A lone tryptophan sits on a loop at one end of an otherwise helical binding site. The target is a WXG100 family type VII secretion protein from Eubacterium cellulosolvens, and the binder is a 74-residue minibinder with two helices joined by a loop.

Target sequence: MGKNLSEICLRYRQTACQLEEMRNMTASMRVYVEEDFDSALTRLTSSWKGQVAEEYQRRGKRLQRSYLDSLDELEQCLDTLRLAARNIYEAEMQNASRAASGNVKEW

Starting binder: MSRRERERELIRALARAFDGFKDLYRAFGSFSNSSYSDDAYEALRRSIKIAMRRAVEGLAELADFAEEAEEREE

Here is the predicted structure of the unmutated complex.
């Protein structure tokens, strides 16, 4: 049983909205990691010297990079899913349109 | 602000960032529309879980190091 155009459009709009929400969450997380966390690490190590301080800074920077890498990977997955959802939507719209125009009435 | 207070500030900041990943996983759970059972959907699900695991492990490692370093100076 084929879907009607209204149902196809509604499902796509819901999906697009959910993906946008998740993208906004990742964007907010990125700003926090790039600004607030970075500032906290800088304050910790600004007047602290020695081998322990250097190791702490290396570990903090590595963890900061790990968070940013995870966010980069998430952004890529969100982009891939957004394009996949759009492609599915376009295919469904085409199929519904072809079915409507090629529908042989029960004559 | 003492070094110990700054260390606690950093650990709290990392914990808040981890809470962001948890919130993202919760949002994904609400997104679990069965019409998206393709590779892209599963890749996103896996990526969030990996991010959470990395964050938990990294936070625990840094906290352990911070505790060890604090004990040596006291």
């Amino acid at each position: 049983m084929g879907k009607n155009l209204s149902e196809i459009c509604l499902r796509y709009r819901q999906t697009a909205c959910q993906l946008e929400e998740m993208r906004n969450m990742t964007a907010s997380m990125r700003v926090y990691v790039e600004e607030d966390f970075d500032s906290a690490l800088t304050r910790l190590t600004s007047s602290w010297k020695g081998q322990v301080a250097e190791e702490y800074q290396r570990r903090g920077k590595r963890l900061q990079r790990s968070y940013l890498d995870s966010l980069d990977e998430l952004e890529q997955c969100l982009d891939t899913l957004r394009l996949a959802a759009r492609n599915i939507y376009e295919a469904e719209m085409q199929n519904a349109s072809r079915a409507a125009s090629g529908n042989v009435k029960e004559w | 602000m003492s070094r110990r207070e700054r260390e606690r500030e950093l650990i709290r900041a990392l914990a808040r960032a981890f809470d962001g990943f948890k919130d993202l996983y919760r949002a994904f759970g609400s997104f679990s529309n069965s019409s998206y059972s393709d590779d892209a959907y599963e890749a996103l699900r896996r990526s969030i879980k990996i991010a959470m695991r990395r964050a938990v492990e990294g936070l625990a490692e840094l906290a352990d190091f911070a505790e060890e370093a604090e004990e040596r100076e006291e």

That tryptophan, target W48, meets binder R3. From there the site runs past target Y56, F37 and Y67 to M22 and L81. All structures and outcomes here are computed from models of the interface, and none is measured. Each step makes its replacements in the parent, the best design so far, and is compared with it.

## Step 1

F21Y+S47G leaves the modelled interaction about the same. In the binder's first helix, Y21 keeps the phenylalanine's contacts with target M29, Y67, L71 and L74, and adds a hydrogen bond to the Y67 backbone. Binder position 47 only grazes the target before and after. The new bond brings no evident net gain, and the parent stays.

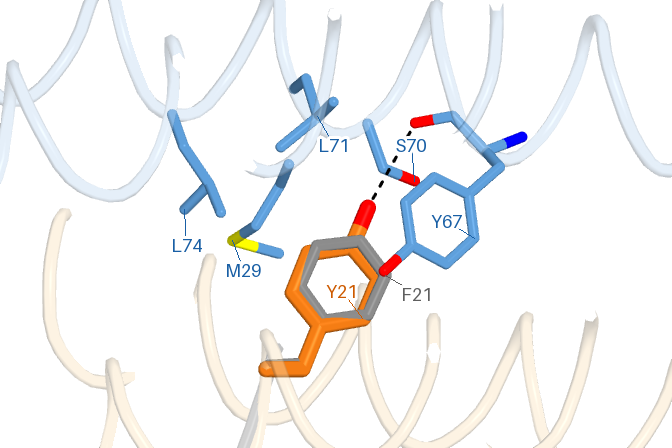
F21Y beside target M29, Y67, L71 and L74, with the old side chain gray, the new one orange and target residues blue. In every panel, a dashed line is a polar contact in that particular model; the discussion ignores those that don't recur across predictions.

## Step 2

R3Y+F65L is predicted to destabilize the complex greatly. Binder Y3 still meets target W48. In the second helix, F65 lies against target V52, E55, Y56 and R59, whereas leucine reaches only E55 and Y56. Losing the broad ring is a plausible cause, though Y3 may contribute.

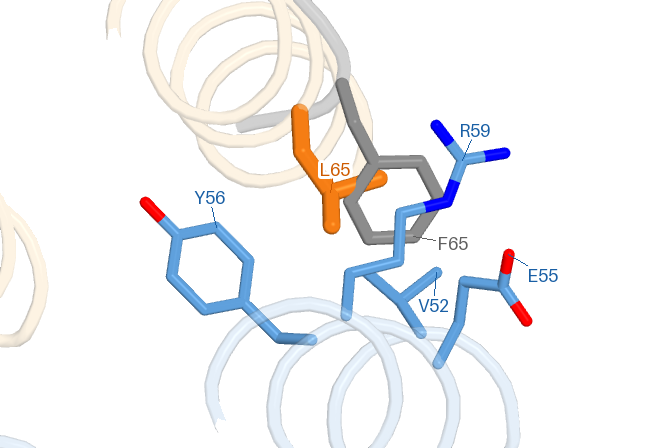
F65L with target V52, E55, Y56 and R59.

## Step 3

With R6L+I50V, the modelled interaction gets stronger. Binder L6 gives up the arginine's hydrogen bond to the target R43 backbone but still rests against R43 and L44. Leucine may suit this spot because it covers nonpolar surface without placing a positive charge near R43. Binder position 50 has no lasting target contact in either form, while binder A13 gains target D36. Both replacements enter the parent.

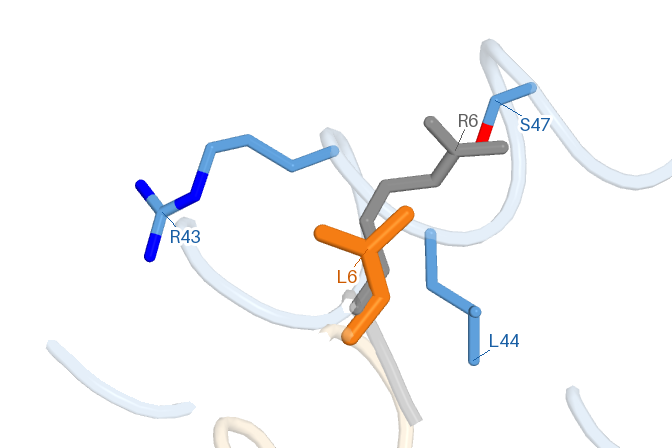
R6L with target R43, L44 and S47.

## Step 4

A40H+F65Q makes the modelled interaction much weaker. Binder H40 adds target A84 to the alanine's contact with L81. Q65 hydrogen-bonds to target R59 but loses V52, and binder L14 loses its backbone hydrogen bond with target Y67. A polar bond may be poor compensation for the ring, or histidine may fit badly.

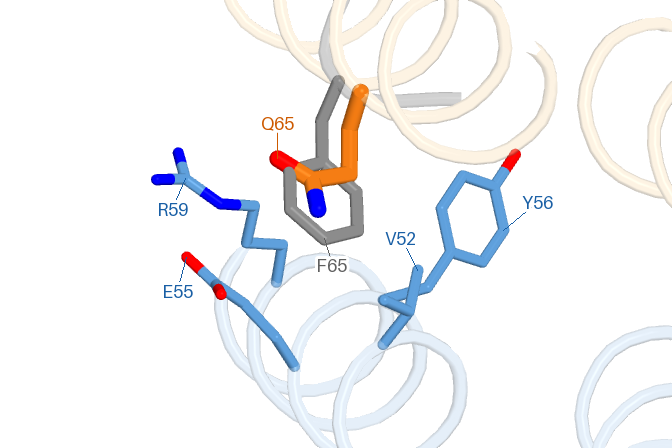
F65Q with target V52, E55, Y56 and R59.

## Step 5

A large destabilization is predicted for Y36W+A51I. In the parent, binder loop residue Y36 hydrogen-bonds to target T15 and lies against L81 and A85, while binder A51 skims target S70 and L74. The variant cannot be placed reliably, so its contacts are unknown. Tryptophan removes the hydroxyl and both replacements add bulk, so either could disturb the fit.

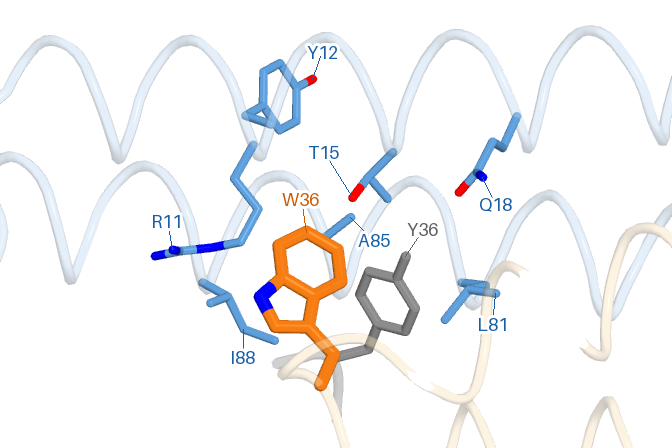
Y36W with target T15, L81, A85 and nearby residues.

## Step 6

The modelled interaction gets far weaker with L24A+F65K, and the binder's position becomes uncertain. Alanine shortens a first-helix side chain that covers target M22, M25 and L74 in the parent. Lysine puts a flexible, charged chain where the ring meets target V52 and Y56. Both changes plausibly cost hydrophobic packing.

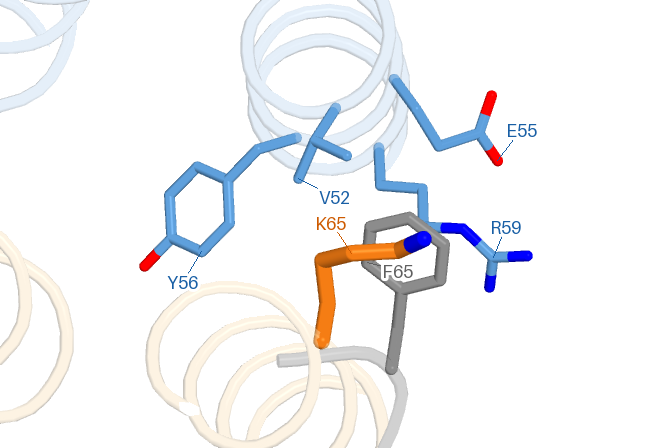
F65K with target V52, E55, Y56 and R59.

## Step 7

L14V+A51L is predicted to destabilize the complex severely. Binder L14 spans target F37, L63 and Y67, but the shorter valine keeps only F37. Binder L51 now presses against target S70, L71 and L74, while the salt bridge from binder R54 to target E73 disappears. Too little volume at one position and too much at the other may shift the helices.

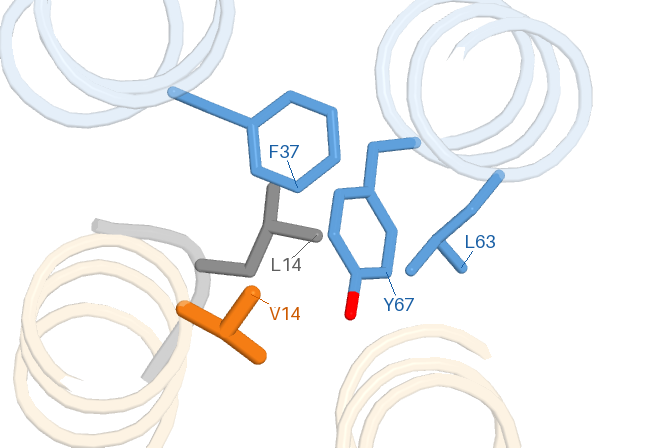
L14V with target F37, L63 and Y67.

## Step 8

A17T+S47A has no appreciable effect on predicted stability. Binder position 17 still touches target Y67, and position 47 still touches target L74. Nearby, binder F21 loses target Y67 while binder E7 gains target Y56. These small side chains seem tolerated, and the parent is kept.

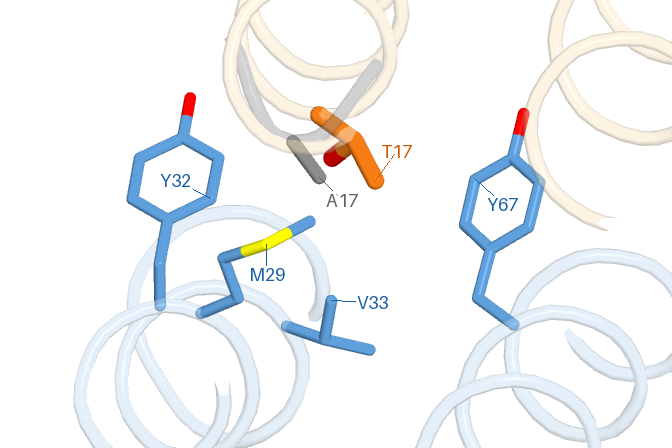
A17T with target M29, Y32, V33 and Y67.

## Step 9

For F21L+F65R, the modelled interaction is much weaker. Binder L21 holds target M29 and Y67 but no longer reaches L71 or L74. R65 forms a salt bridge with target E55, yet loses V52 and sits near the like charge of R59. Removing both rings probably costs more than the ion pair returns.

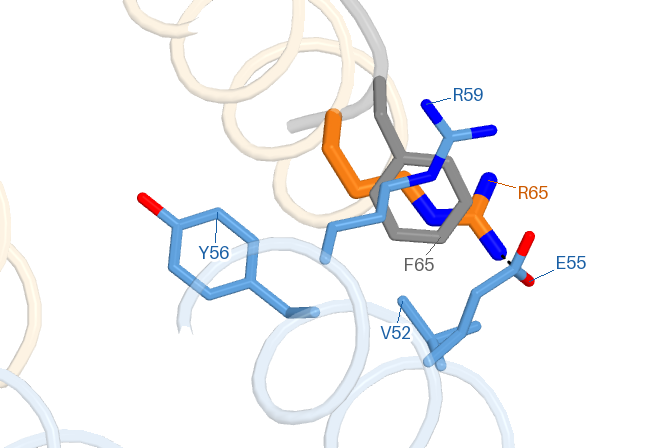
F65R with target V52, E55, Y56 and R59.

## Step 10

E9W+L14V sharply weakens the modelled interaction. In the first helix, binder E9 has a salt bridge to target R43, which tryptophan trades for contact with S39, A40 and R43. This time V14 retains target F37, L63 and the backbone hydrogen bond with Y67, but again stops packing against Y67. Either the lost charge pairing or the shorter reach could be responsible.

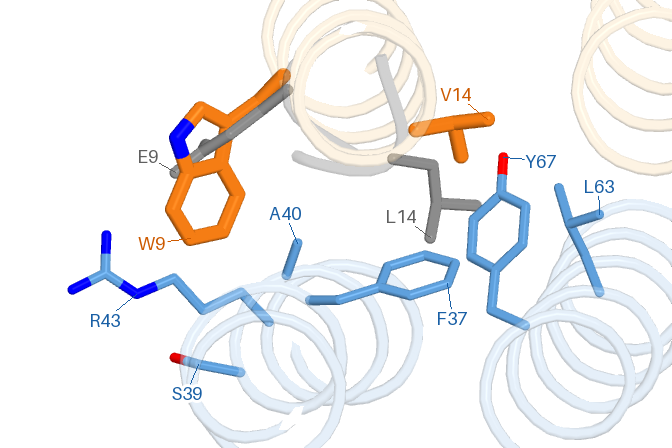
L14V and E9W with target F37, S39, A40, R43, L63 and Y67.

## Step 11

R3S+E9V is predicted to leave the complex far less stable. No dependable binding arrangement emerges, so only the parent's contacts offer clues. Serine is probably too short to cover target W48 as binder R3 does, and valine cannot pair with the charge of target R43.

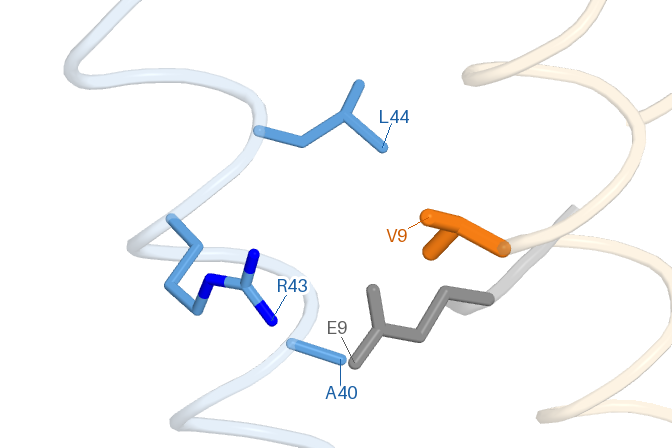
E9V with target A40, R43 and L44.

## Step 12

The modelled interaction gets weaker with Y41L+A55M. Binder L41 settles against target L81, which the tyrosine only brushes. M55 extends the alanine's contact with target Y67 to L63 and S66, but binder L14 loses both its packing and its hydrogen bond with Y67. Methionine may crowd that tyrosine, offsetting the added contacts.

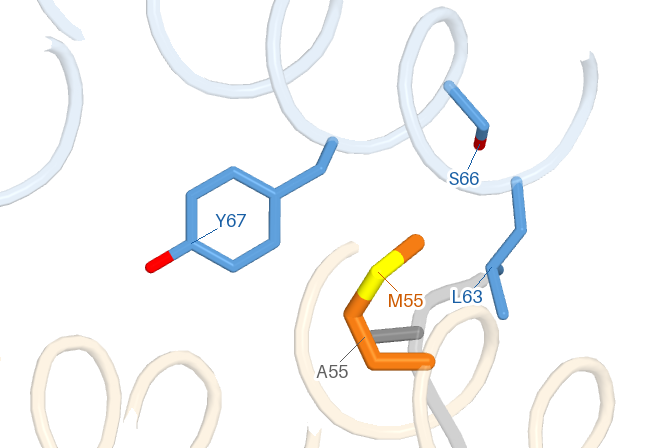
A55M with target L63, S66 and Y67.

## Step 13

L24S+A55T brings a large predicted loss of stability. Small, polar S24 only skims the target M22, M25 and L74 surface that leucine covers. Binder T55 makes marginal contact with target L63 and Y67, and binder L14 again parts from Y67. Both of these nonpolar patches seem poorly served by a short hydroxyl side chain.

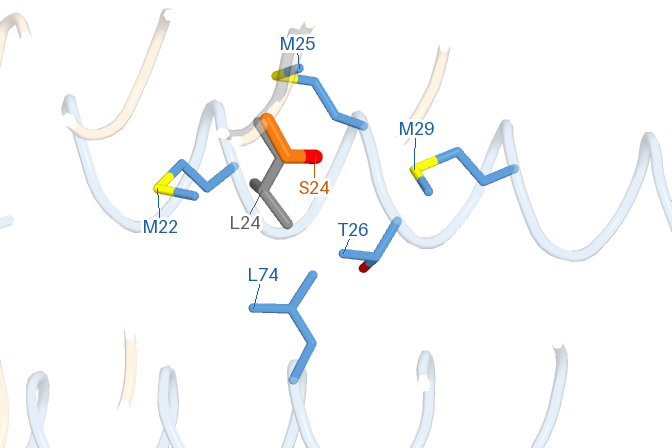
L24S with target M22, M25, T26, M29 and L74.

## Step 14

With L24F+A66G, the modelled interaction is essentially unchanged. Binder F24 keeps the leucine's partners and adds target T26 and L78, while binder L44 loses target M22 and L78. G66 retains only a trace of the alanine's contact with target Y56. The ring appears to fit, perhaps partly by taking over a neighbour's surface. Neither replacement is carried forward.

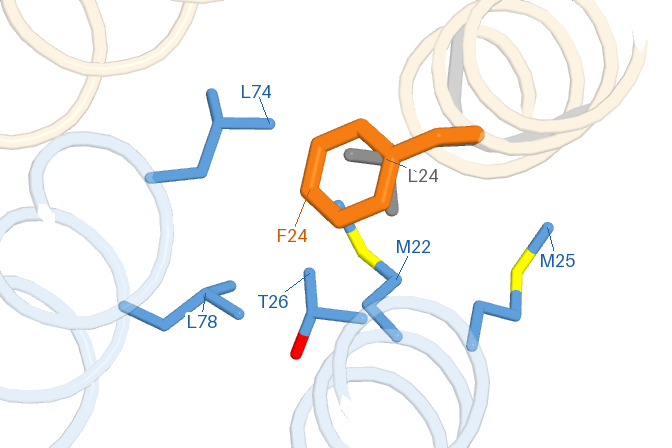
L24F with target M22, M25, T26, L74 and L78.

## Step 15

F18W+A40I is predicted to destabilize the complex heavily. Binder F18 is only in slight contact with target Y67, and tryptophan finds no consistent partner. Binder I40 meets target L81 just as alanine does, and binder L14 loses its hydrogen bond with Y67. These modest contact changes do not explain so large an effect.

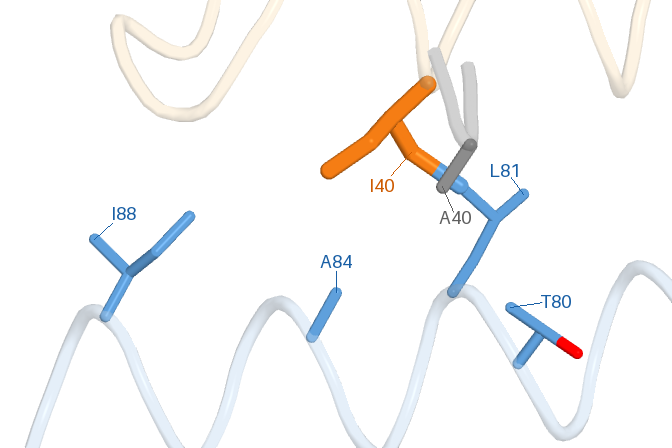
A40I with target T80, L81, A84 and I88.

## Step 16

E9M+F65Q gives a far weaker modelled interaction, with the binder's placement unresolved. Methionine cannot form the salt bridge to target R43, and glutamine lacks the flat nonpolar face that meets target V52 and Y56. Both positions have featured in earlier losses, and their shares cannot be separated here.

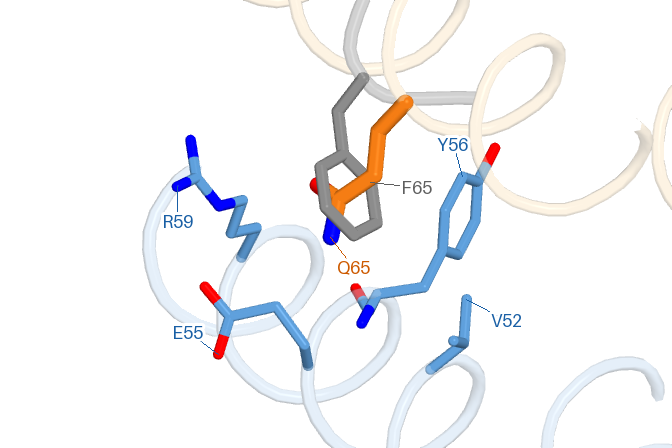
F65Q with target V52, E55, Y56 and R59.

## Step 17

E9R+F31V is predicted to destabilize the complex. Binder R9 replaces the salt bridge with a like charge near target R43. In the binder loop, F31 covers target Q18, L19, M22 and L81, while valine touches only Q18. Both changes look unfavorable, although the loss is smaller than with the other pairs involving position 9, so repulsion alone is an incomplete explanation.

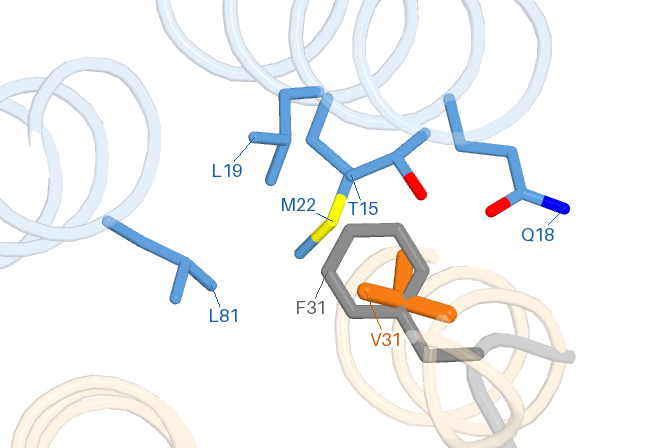
F31V with target T15, Q18, L19, M22 and L81.

## Step 18

The modelled interaction weakens greatly with R3K+L24E, and the prediction yields no trustworthy arrangement. Lysine keeps the charge at binder position 3 but lacks arginine's flat end group to lay against target W48. Glutamate brings a charge to the nonpolar patch of target M22, M25 and L74, where burying it would probably be costly.

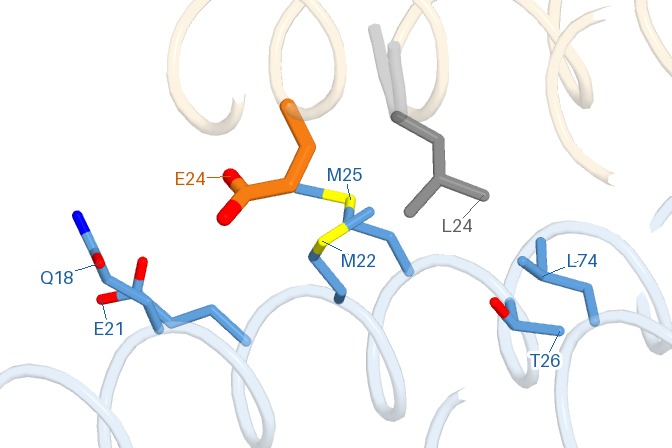
L24E with target E21, M22, M25, T26 and L74.

## Step 19

E7F+F28L is predicted to stabilize the complex greatly. In the parent, binder E7 touches only target L44, whereas F7 lies against L44, W48 and Y56. An aromatic ring plausibly suits this hydrophobic cluster better than a carboxylate. Further along the first helix, L28 makes firmer contact with target M22 than the phenylalanine does, and binder L24 gains target T26 and M29. Either replacement may contribute, and both are kept.

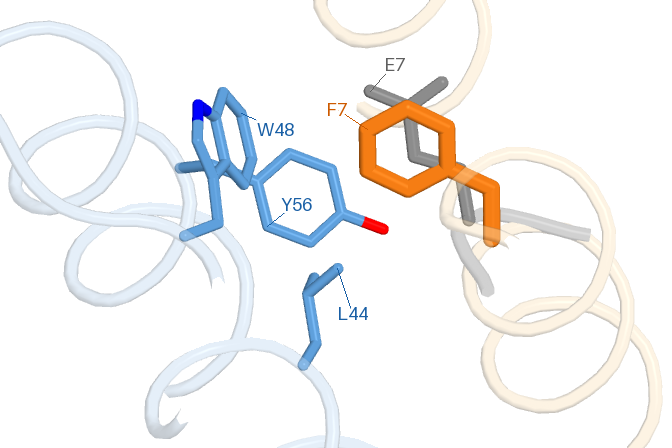
E7F with target L44, W48 and Y56.

## The resulting design

The best design carries R6L+E7F+F28L+I50V. Its interface is confidently modelled, and its predicted interaction is much stronger than that of the starting binder.

Final sequence: MSRRELFRELIRALARAFDGFKDLYRALGSFSNSSYSDDAYEALRRSIKVAMRRAVEGLAELADFAEEAEEREE

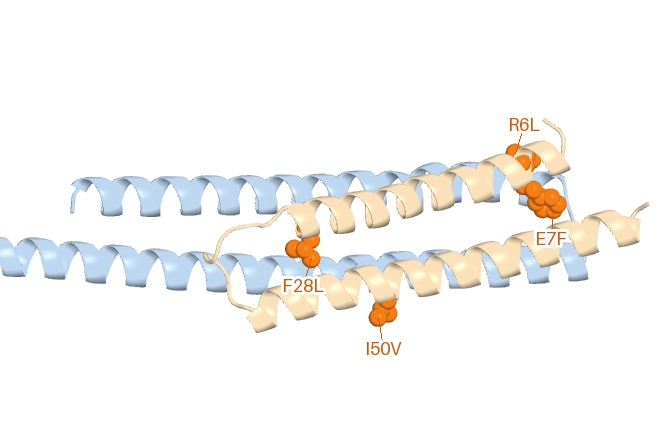
The final complex, with the target pale blue, the binder pale orange and side chains that differ from the start as orange spheres.

## What the target wants

The predictions favor a long hydrophobic face with aromatic anchors, although every replacement comes in a pair and single-position preferences remain inferences. Around target L44, W48 and Y56, they favor binder L6, F7, L10 and F65. In the middle, binder L14 reaches target F37, L63 and Y67, and position 21 takes phenylalanine or tyrosine against target L71 and L74. Near target M22, position 24 suits leucine or phenylalanine, supported by L28 and the loop ring F31.

At the edges, the models favor keeping binder E9 paired with target R43, binder R54 with target E73, and binder R3 against target W48. Binder positions 40, 51 and 55 appear best left as alanine.

The predictions argue against shortening binder L14, putting small or charged residues at position 24, and replacing the ring at position 65, even when the substitute offers a new hydrogen bond or salt bridge.